Researcher: The target is methylmalonyl-CoA epimerase from a Chloroflexota bacterium, possibly just one domain of it, and the binder is an antibody Fv. Numbering is sequential along each chain.

Target: MKRVHHVGIAVADLDAAIKLYTDTLGGRLERRGRVEGLEFALIDAGGDELELLAPDDAESAIGKFVKERGPGIHHVAYGVDDIHRELDRLRAAGLEQAGDVRTGVHGTPIVFLHPKSVGGVLTELVQE

Starting design, VH then VL: VH: EVQLQESGAELMKPGASVKISCKATGYTFTALFIEWIKQRPGHSLEWIGEILISSGQTYYNEKVKGKVTFTADASSNTAYMQLSSLTSEDSAVYYCARKKKNIRYWGQGTTLTVSS VL: DIELTQSPATLSVTPGDSVSLSCRASQSVLKVLHWYQQKSHESPRLLIKYASELESGIPSRFSGSGSGTDFTLSINSVETEDFGVYFCQQDYSYPPTFGGGTKLDIK

This is the structural model for those sequences.
């Protein structure tokens, strides 16, 4: 683990959240886009990154999160040099993947760790 | 610093197809999105779309669907834009740009002339 | 799509004059609006980012202001190197769009 890469935040309305995190809280919109099941926005907060996630589909994982728990912090992401090597190390230590390695919104490999494996916090690894 | 170098000027006939390249150099290990932007003489800039070089994932402006196809070669950090069924309206300078944190770093532009 | 309307289309001035260029968006883009300068046969050059932040290496005679739908690029004491076309561009909403440009000519 090299550093905290970003904090993922589930929100109900992306435009409203972008306005809050930029106009009101002083962040800067760095990028927005759409992937299957969600819209996202990357906010620069003084050199650190917030990843706003809004559901496109109420039945998506983000949609269910917002419905069940309301808007809030969804996950923390950590940067790693080699995602497969780190997964091998973590699996040997008893940690469990939540899903397969895939391309994240930053365009690099990512993987989630099951919350039960990491003290209840949904955790993402991002290859840097 | 990342620099973008586009392929040279093209003179084409109506109905043909053309493929323009955009090579990124000075790149470090970071995901690279390449945008394509069109400028007809005397007109403003028009965003065509973008491609993530590492995965080949594309995003197109709805107004250019069917006209334009993006591809990429991750091993050479090169993005390609193919325009099909050329008409005089396709005559323009085509820029590629690297977008990082909503800031664009532009290639030199490729002039395409479609002459009947 | 968010339409950006620039005015005036052309502005003729003498070096030393101060000028203001307008950009109006069809809906709010918050502060996610950038200004570019383009000279003949050149790529666009970024001047102002996020409505008001001066890009590194750009002379301090350039400044930007505004938010929401109304934005202004100001040039204090125009120099001969400033003649060209100026574009505003929004990155708030997909797709990114550009204004029609304001041509700054020598009088």
């Amino acid at each position: 683990m090299k550093r905290v890469h970003h904090v993922g935040i589930a929100v109900a309305d992306l435009d409203a959240a972008i306005k809050l995190y930029t106009d009101t809280l002083g962040g800067r919109l760095e990028r927005r886009g759409r992937v299957e099941g969600l819209e996202f926005a990357l906010i620069d907060a003084g050199g650190d990154e917030l990843e706003l996630l809004a559901p496109d589909d109420a039945e998506s994982a983000i949609g269910k999160f917002v419905k069940e728990r309301g808007p809030g912090i969804h996950h923390v992401a950590y940067g790693v040099d080699d995602i497969h090597r780190e997964l091998d190390r973590l699996r040997a230590a008893g940690l469990e993947q939540a899903g397969d390695v895939r391309t994240g919104v930053h365009g690099t490999p990512i993987v989630f760790l099951h919350p039960k494996s990491v003290g209840g916090v949904l955790t993402e690894l991002v290859q840097e | 610093e990342v620099q973008l170098q586009e392929s040279g000027a093209e003179l084409m006939k109506p109905g043909a197809s053309v493929k323009i390249s955009c090579k990124a150099t000075g790149y470090t290990f970071t995901a690279l999105f390449i945008e394509w932007i069109k400028q007809r003489p005397g007109h403003s800039l028009e965003w065509i779309g973008e491609i993530l070089i590492s995965s080949g994932q594309t995003y197109y402006n709805e107004k250019v669907k069917g006209k334009v196809t993006f591809t990429a070669d991750a091993s050479s950090n090169t993005a390609y834009m193919q325009l099909s069924s050329l008409t005089s309206e396709d005559s323009a300078v085509y820029y590629c740009a690297r977008k990082k944190k909503n800031i664009r770093y532009w290639g030199q532009g490729t002039t395409l002339t479609v002459s009947s | 799509d968010i339409e950006l309307t620039q005015s005036p289309a052309t502005l003729s001035v003498t070096p030393g004059d101060s000028v203001s260029l307008s950009c109006r968006a069809s809906q709010s883009v918050l502060k996610v609006l950038h200004w570019y300068q383009q000279k003949s046969h050149e790529s666009p050059r970024l001047l102002i980012k996020y409505a008001s932040e001066l890009e590194s290496g750009i002379p301090s005679r350039f400044s930007g202001s505004g938010s929401g739908t109304d934005f202004t690029l100001s040039i204090n004491s125009v120099e001969t190197e400033d003649f060209g076309v100026y574009f505003c561009q929004q990155d708030y909403s997909y797709p990114p769009t550009f204004g029609g440009g304001t041509k700054l000519d020598i009088k």

How does this design sit on the target?

Modeller: Both chains share the work. In VH, Ala31 and Leu52 rest against target Gly107, Phe33 against target Arg31, and Lys101 and Asn102 against target Glu30. Asn102 also hydrogen-bonds to the backbone of target Leu29. In VL, Leu30 covers target Ile18, Lys19 and Asp23, while Val32 touches target Leu29. Tyr50 lies on target Arg28 and hydrogen-bonds to the Leu29 backbone, Glu53 forms a salt bridge with Arg28, and Tyr92 hydrogen-bonds to target Asp15 and, through its own backbone, to target Arg32. The structures and the binding changes alike come from a computational model judging predicted interfaces; nothing here is measured.

Researcher: Start with CDR-H3 and CDR-L3. Quick sanity check on VH lysine 101 to arginine with VL aspartate 91 to leucine: gain, loss or wash?

Modeller: Loss, and a large one by prediction. Lys101 sits against target Glu30, and Asp91 only grazes target Leu29. With both changed, the model finds no dependable placement. Arginine keeps lysine's positive charge, so charge at 101 doesn't explain the result. The running best is still the starting design.

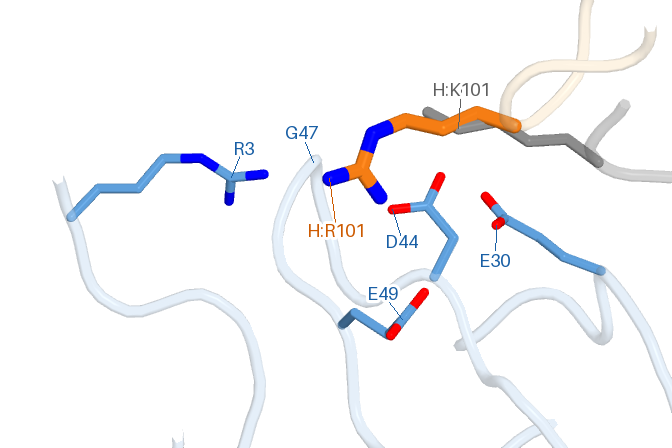
Close-up of VH lysine 101 to arginine, old side chain gray and new one orange, with target residues including Glu30 and Asp44 in blue. Here and below, any dashes link polar atoms that lie close in one sampled model; the text counts only contacts that most of the models share.

Researcher: Now two substitutions in CDR-L2, VL glutamate 53 to aspartate and glutamate 55 to methionine. Does the candidate retain, exceed or fall short of the running best's binding?

Modeller: It retains it, as far as the model can tell. Asp53 keeps the salt bridge to target Arg28, probably because the negative charge survives the shorter side chain. Position 55 has no steady contact before or after. The candidate isn't carried forward.

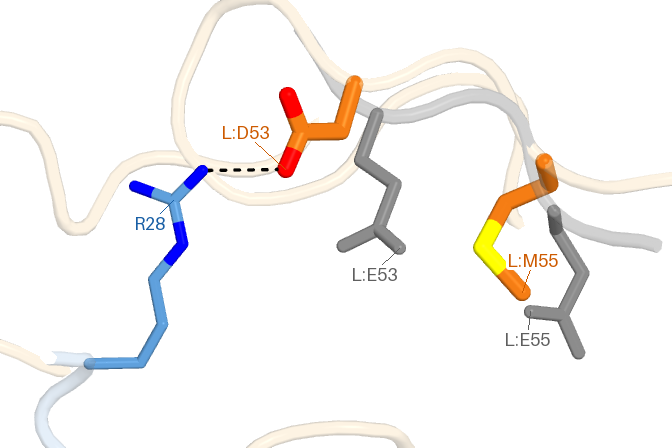
Close-up of VL glutamate 53 to aspartate and glutamate 55 to methionine near target Arg28.

Researcher: In the model, does VH leucine 52 to aspartate, in CDR-H2, with VL tyrosine 50 to leucine, in CDR-L2, tighten or loosen the complex?

Modeller: It loosens it badly, by prediction. Leu52 rests on target Gly107; Tyr50 covers target Arg28 and hydrogen-bonds to the Leu29 backbone. No trustworthy pose remains. Aspartate swaps a greasy side chain for a charged one, and leucine can't replace tyrosine's hydrogen bond; either could plausibly hurt. The running best stands.

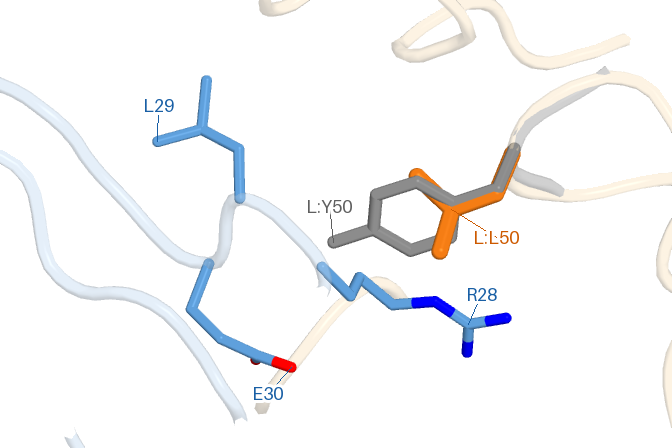
Close-up of VL tyrosine 50 to leucine, the variant laid onto the earlier design's pose, near target Arg28, Leu29 and Glu30.

Researcher: Quick check on VH phenylalanine 33 to valine, in CDR-H1, with serine 54 to isoleucine, in CDR-H2: gain, loss or wash?

Modeller: A large predicted loss. Phe33 lies against target Arg31, while Ser54 makes only slight contact with target Gly107. The model can't place the new pair reliably. Valine is smaller and has no aromatic ring, which may cost the contact with Arg31, but isoleucine 54 could share the blame. The candidate is dropped.

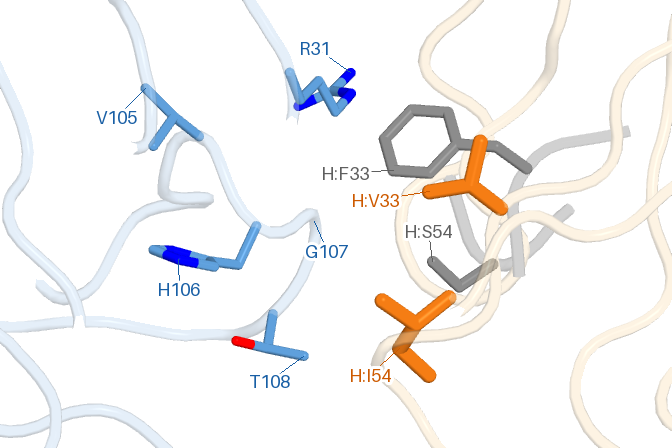
Close-up of VH serine 54 to isoleucine and phenylalanine 33 to valine near target Arg31, His106 and Gly107.

Researcher: Take VH leucine 52 to serine with asparagine 102 to valine, in CDR-H3. Does this candidate retain, exceed or fall short of the running best?

Modeller: It falls far short in the predictions. Leu52 loses its greasy bulk beside target Gly107, and Asn102 gives up a side chain that hydrogen-bonds to the Leu29 backbone and touches Glu30. The interface no longer resolves, so the two effects can't be separated. The starting design remains the running best.

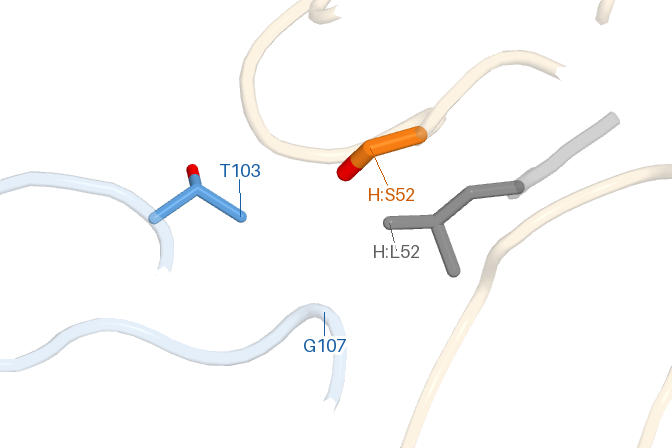
Close-up of VH leucine 52 to serine near target Thr103 and Gly107.

Researcher: Serine 52 again in VH, now with VL valine 32 to isoleucine, in CDR-L1. Does that tighten or loosen the modelled complex?

Modeller: It loosens it severely. Val32 touches target Leu29, and isoleucine is a modest, equally greasy enlargement. Serine at 52 again removes hydrophobic bulk near Gly107, which may be the heavier cost, though this pairing doesn't prove it. The pose is unreliable, and nothing is kept.

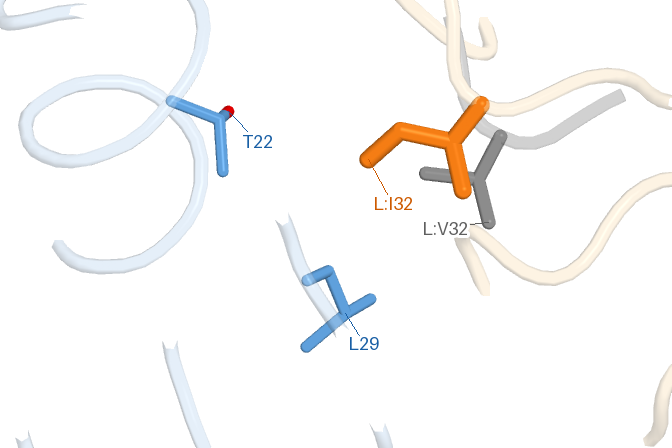
Close-up of VL valine 32 to isoleucine near target Thr22 and Leu29.

Researcher: Gain, loss or wash for VH phenylalanine 33 to asparagine with tyrosine 59 to histidine, in CDR-H2?

Modeller: Loss, again predicted to be large. Phe33 leans on target Arg31; Tyr59 has only a faint contact with target Arg34. Asparagine is polar and lacks the aromatic ring, a likely handicap at 33, but histidine 59 changes too. The model offers no firm pose, and the running best is unchanged.

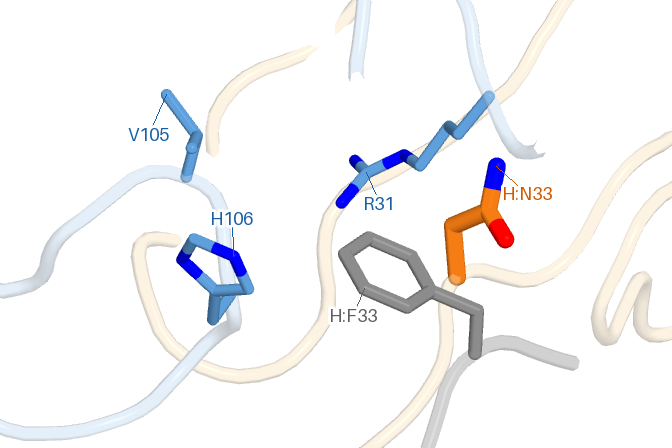
Close-up of VH phenylalanine 33 to asparagine near target Arg31, Val105 and His106.

Researcher: Next, VH lysine 101 to asparagine with VL leucine 30 to glutamate, in CDR-L1. Does it retain, exceed or fall short of the running best's binding?

Modeller: It falls well short, by prediction. Lys101 gives up its positive charge beside target Glu30. Leu30, which covers Ile18, Lys19 and Asp23, becomes negative, which probably suits neither greasy Ile18 nor acidic Asp23. No convincing interface forms, and the candidate is set aside.

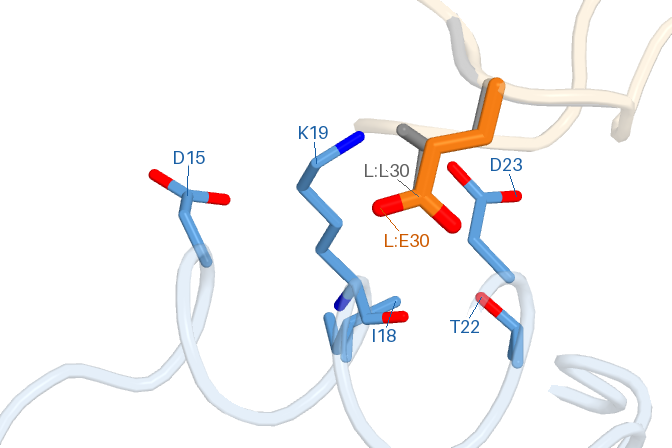
Close-up of VL leucine 30 to glutamate, the variant laid onto the earlier design's pose, near target Ile18, Lys19 and Asp23.

Researcher: Does VH asparagine 102 to glycine, with VL glutamate 53 to aspartate, tighten or loosen the complex?

Modeller: It tightens it, a plain predicted gain, and both substitutions carry forward. Gly102 loses the hydrogen bond to Leu29 and keeps only a light touch on Glu30, but VH Lys99 now hydrogen-bonds to the Glu30 backbone. Asp53 holds the salt bridge to Arg28. Aspartate 53 made no difference earlier beside methionine 55, so glycine is the likelier source, though not a proven one.

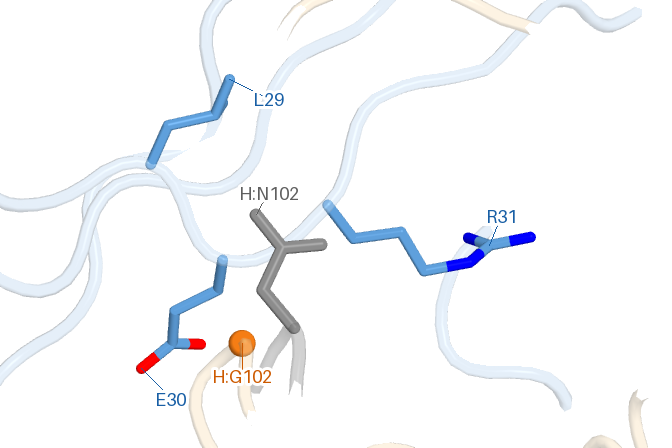
Close-up of VH asparagine 102 to glycine near target Leu29, Glu30 and Arg31.

Researcher: On that new running best, a quick check of VL leucine 30 to asparagine with tyrosine 50 to threonine: gain, loss or wash?

Modeller: A large predicted loss. Leu30 now covers Ile18 and Lys19, and Tyr50 still holds Arg28 and the Leu29 backbone. Asparagine is polar where leucine was greasy, and threonine is much smaller than tyrosine and has no ring. Either may be to blame; the model settles on no pose. The running best keeps Leu30 and Tyr50.

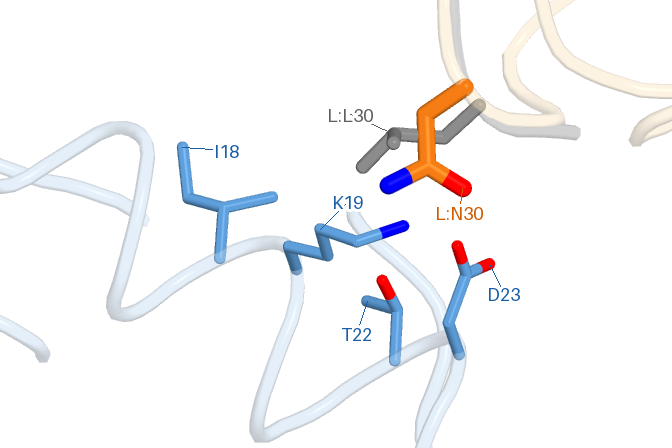
Close-up of VL leucine 30 to asparagine, the variant laid onto the earlier design's pose, near target Ile18, Lys19 and Asp23.

Researcher: VH alanine 31 to glycine, in CDR-H1, and serine 55 to alanine, in CDR-H2. Does the candidate retain, exceed or fall short of the running best?

Modeller: It exceeds it in the predictions, and both substitutions stay. Ala31 rested on Gly107; Gly31 instead forms a backbone-to-backbone hydrogen bond with target His106. Ala55, where serine had no steady contact, lightly meets target Thr103. Phe33 also reaches Gly107 and VL Tyr92 reaches Ile18, while a salt bridge from VH Glu50 to Arg31 disappears. The new contacts may outweigh that loss, but the pair can't be split.

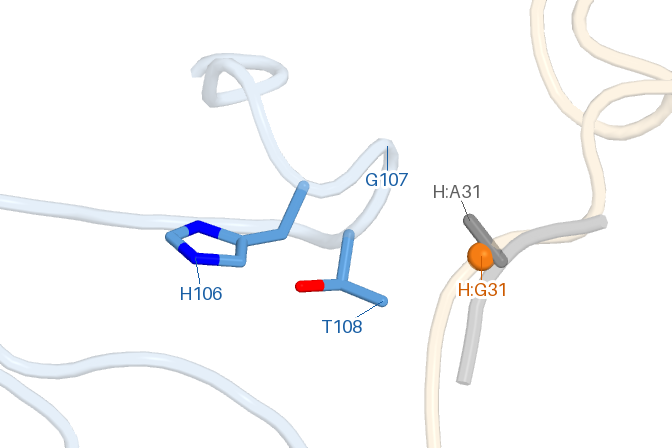
Close-up of VH alanine 31 to glycine near target His106, Gly107 and Thr108.

Researcher: In CDR-L3, does VL tyrosine 94 to glutamate with proline 95 to threonine tighten or loosen the modelled complex?

Modeller: It tightens it, and both changes join the running best. Tyr94 had no steady contact; Glu94 sits against target Gly33 and forms a salt bridge with Arg34. That new charge pairing probably helps, despite target Glu39, a like charge, lying close. Position 95 makes no steady contact either way. Phe33 lets go of Arg31 and Leu30 of Asp23, evidently at a tolerable price.

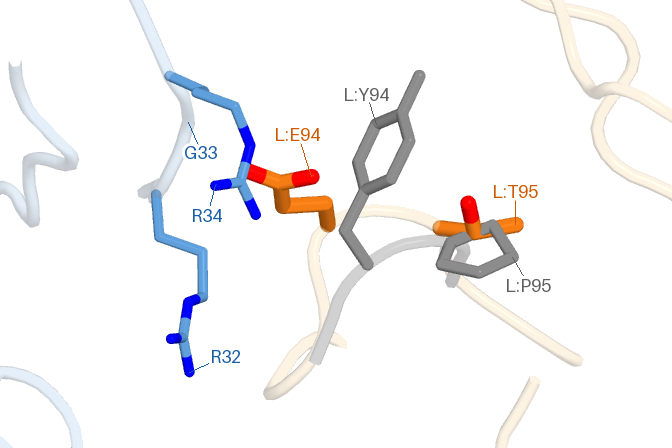
Close-up of VL tyrosine 94 to glutamate and proline 95 to threonine near target Arg32, Gly33 and Arg34.

Researcher: Gain, loss or wash for VL valine 32 to threonine with aspartate 91 to asparagine?

Modeller: Loss, a plain one by prediction. Thr32 still touches Leu29, and Asn91 gains a hydrogen bond to the Glu30 backbone. Elsewhere, Phe33 moves from Gly107 back to Arg31, and Lys99 loses its bond to the Glu30 backbone. The contacts are mixed and don't clearly explain the drop. Neither substitution is kept.

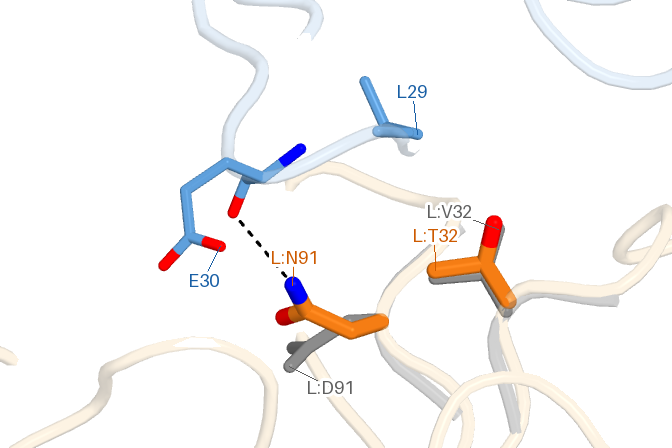
Close-up of VL valine 32 to threonine and aspartate 91 to asparagine near target Leu29 and Glu30.

Researcher: Asparagine 91 in VL again, this time with VH lysine 99 to leucine, in CDR-H3. Does it retain, exceed or fall short of the running best's binding?

Modeller: It retains it, to the model's eye. Lys99's hydrogen bond to the Glu30 backbone goes, but Leu99 rests on target Arg31, and Asn91 forms its own bond to the Glu30 backbone. VH Thr30 also meets target Glu128, and Lys101 returns to Glu30. Gains and losses may simply balance. The running best doesn't change.

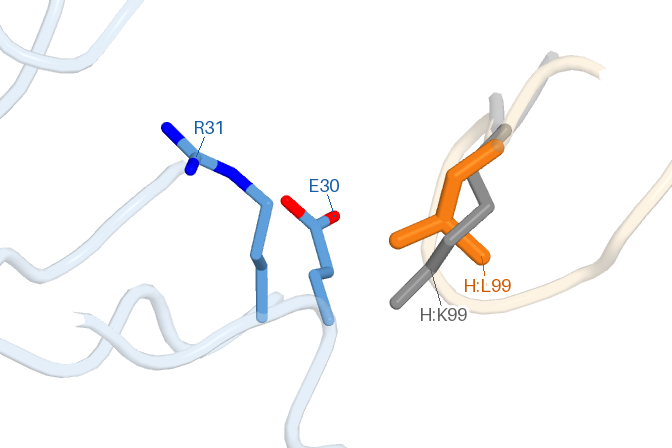
Close-up of VH lysine 99 to leucine near target Glu30 and Arg31.

Researcher: Does VH glycine 102 to aspartate, with VL tyrosine 50 to leucine, tighten or loosen the complex?

Modeller: It loosens it greatly, by prediction. Asp102 only skims Arg28 and Leu29. Leu50 has no steady contact, whereas Tyr50 held Arg28 and the Leu29 backbone. Val32's contact with Leu29 and Asp53's salt bridge to Arg28 vanish too, and Phe33 shifts from Gly107 to Arg31. Losing tyrosine's ring and hydroxyl is a plausible cause, but aspartate 102 isn't cleared. The candidate is rejected.

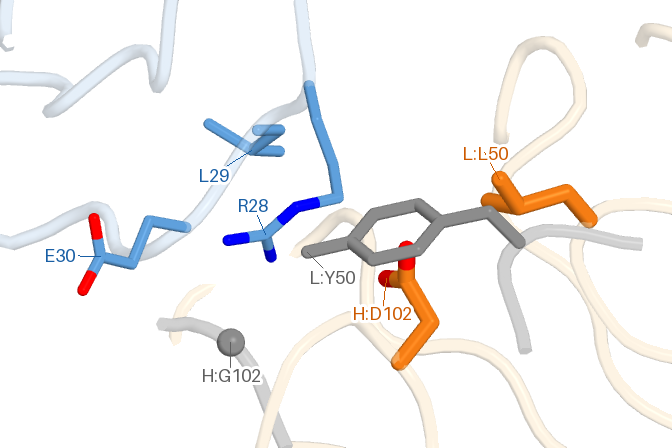
Close-up of VL tyrosine 50 to leucine and VH glycine 102 to aspartate near target Arg28, Leu29 and Glu30.

Researcher: Quick check on VH phenylalanine 33 to leucine with VL aspartate 91 to histidine: gain, loss or wash?

Modeller: A plain predicted loss. Leu33 touches Arg31 instead of Gly107, and His91 hydrogen-bonds to the Leu29 backbone. Leu52 reaches His106, Ser54 hydrogen-bonds to the Gly107 backbone and Ala55 meets Gly107, yet Lys99 loses the Glu30 backbone. Leucine is greasy but not aromatic, which may matter; the contact changes alone don't settle it. Phe33 and Asp91 stay.

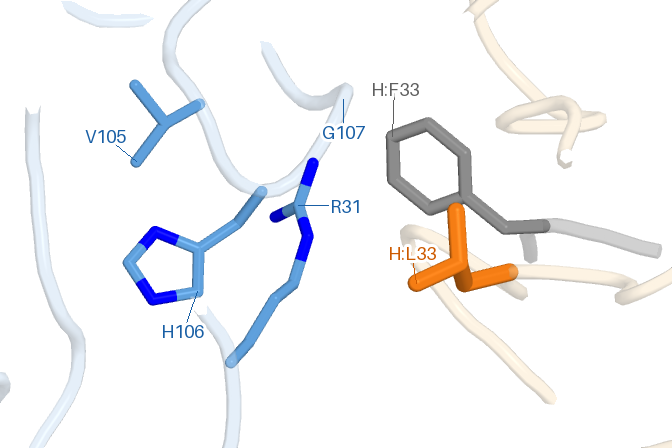
Close-up of VH phenylalanine 33 to leucine near target Arg31, His106 and Gly107.

Researcher: Leucine 99 in VH returns, now with tyrosine 59 to arginine and VL Asp91 left alone. Does this candidate retain, exceed or fall short of the running best?

Modeller: It exceeds it in the predictions, and both substitutions are adopted. Leu99 again trades the Glu30 backbone bond for contact with Arg31, and Lys101 rests on Glu30. Arg59, like Tyr59 in the running best, has no steady contact, so its part is unexplained. Leucine 99 was neutral beside asparagine 91, so this gain can't be assigned to it alone.

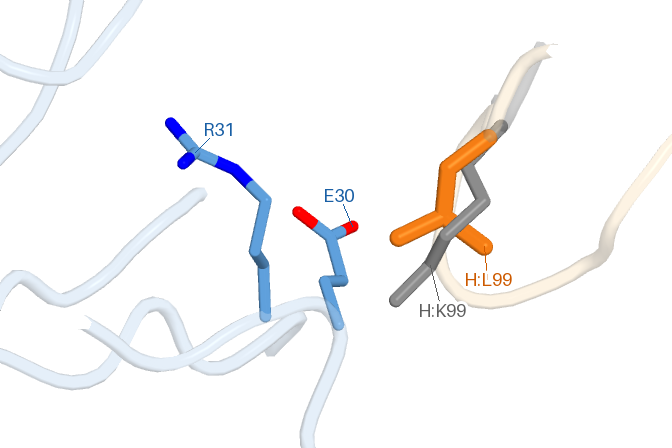
Close-up of VH lysine 99 to leucine near target Glu30 and Arg31.

Researcher: Where does that leave the design overall?

Modeller: This last candidate is the overall best, predicted to bind far better than the start. Its modelled interface is confident, with Lys101 also forming a salt bridge to target Asp44. Whether it truly binds is unknown.

Best design, VH then VL: VH: EVQLQESGAELMKPGASVKISCKATGYTFTGLFIEWIKQRPGHSLEWIGEILISAGQTRYNEKVKGKVTFTADASSNTAYMQLSSLTSEDSAVYYCARLKKGIRYWGQGTTLTVSS VL: DIELTQSPATLSVTPGDSVSLSCRASQSVLKVLHWYQQKSHESPRLLIKYASDLESGIPSRFSGSGSGTDFTLSINSVETEDFGVYFCQQDYSETPTFGGGTKLDIK

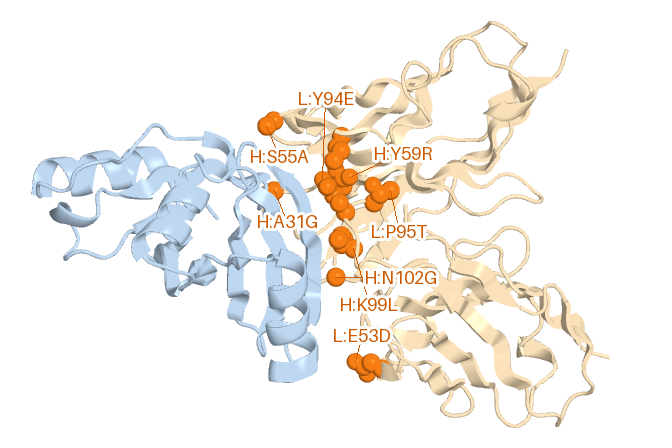
The whole final complex, target pale blue and binder pale orange, with side chains that differ from the start shown as orange spheres.

Researcher: So what does this target want from a binder?

Modeller: The predictions favor greasy side chains at two places: VH Leu52 against Gly107, where serine and aspartate appear only in large losses, and VL Leu30 over Ile18 and Lys19, where glutamate and asparagine do the same. They favor an aromatic at VH 33, since valine, asparagine and leucine all come with losses, and tyrosine at VL 50, since leucine and threonine do too. Every one of those tests includes a second substitution, so the pattern is strong but not proof.

Charge should match the target's. An acid at VL 53 suits Arg28, with aspartate serving as well as glutamate, and glutamate at VL 94 suits Arg34. Lysine at VH 101 suits Glu30 and Asp44; arginine and asparagine there both accompany collapses. In CDR-H3, glycine at 102 and leucine at 99 look favorable, while valine or aspartate at 102 is best avoided. Valine at VL 32 is the safer choice, and no replacement of VL Asp91 brings a gain.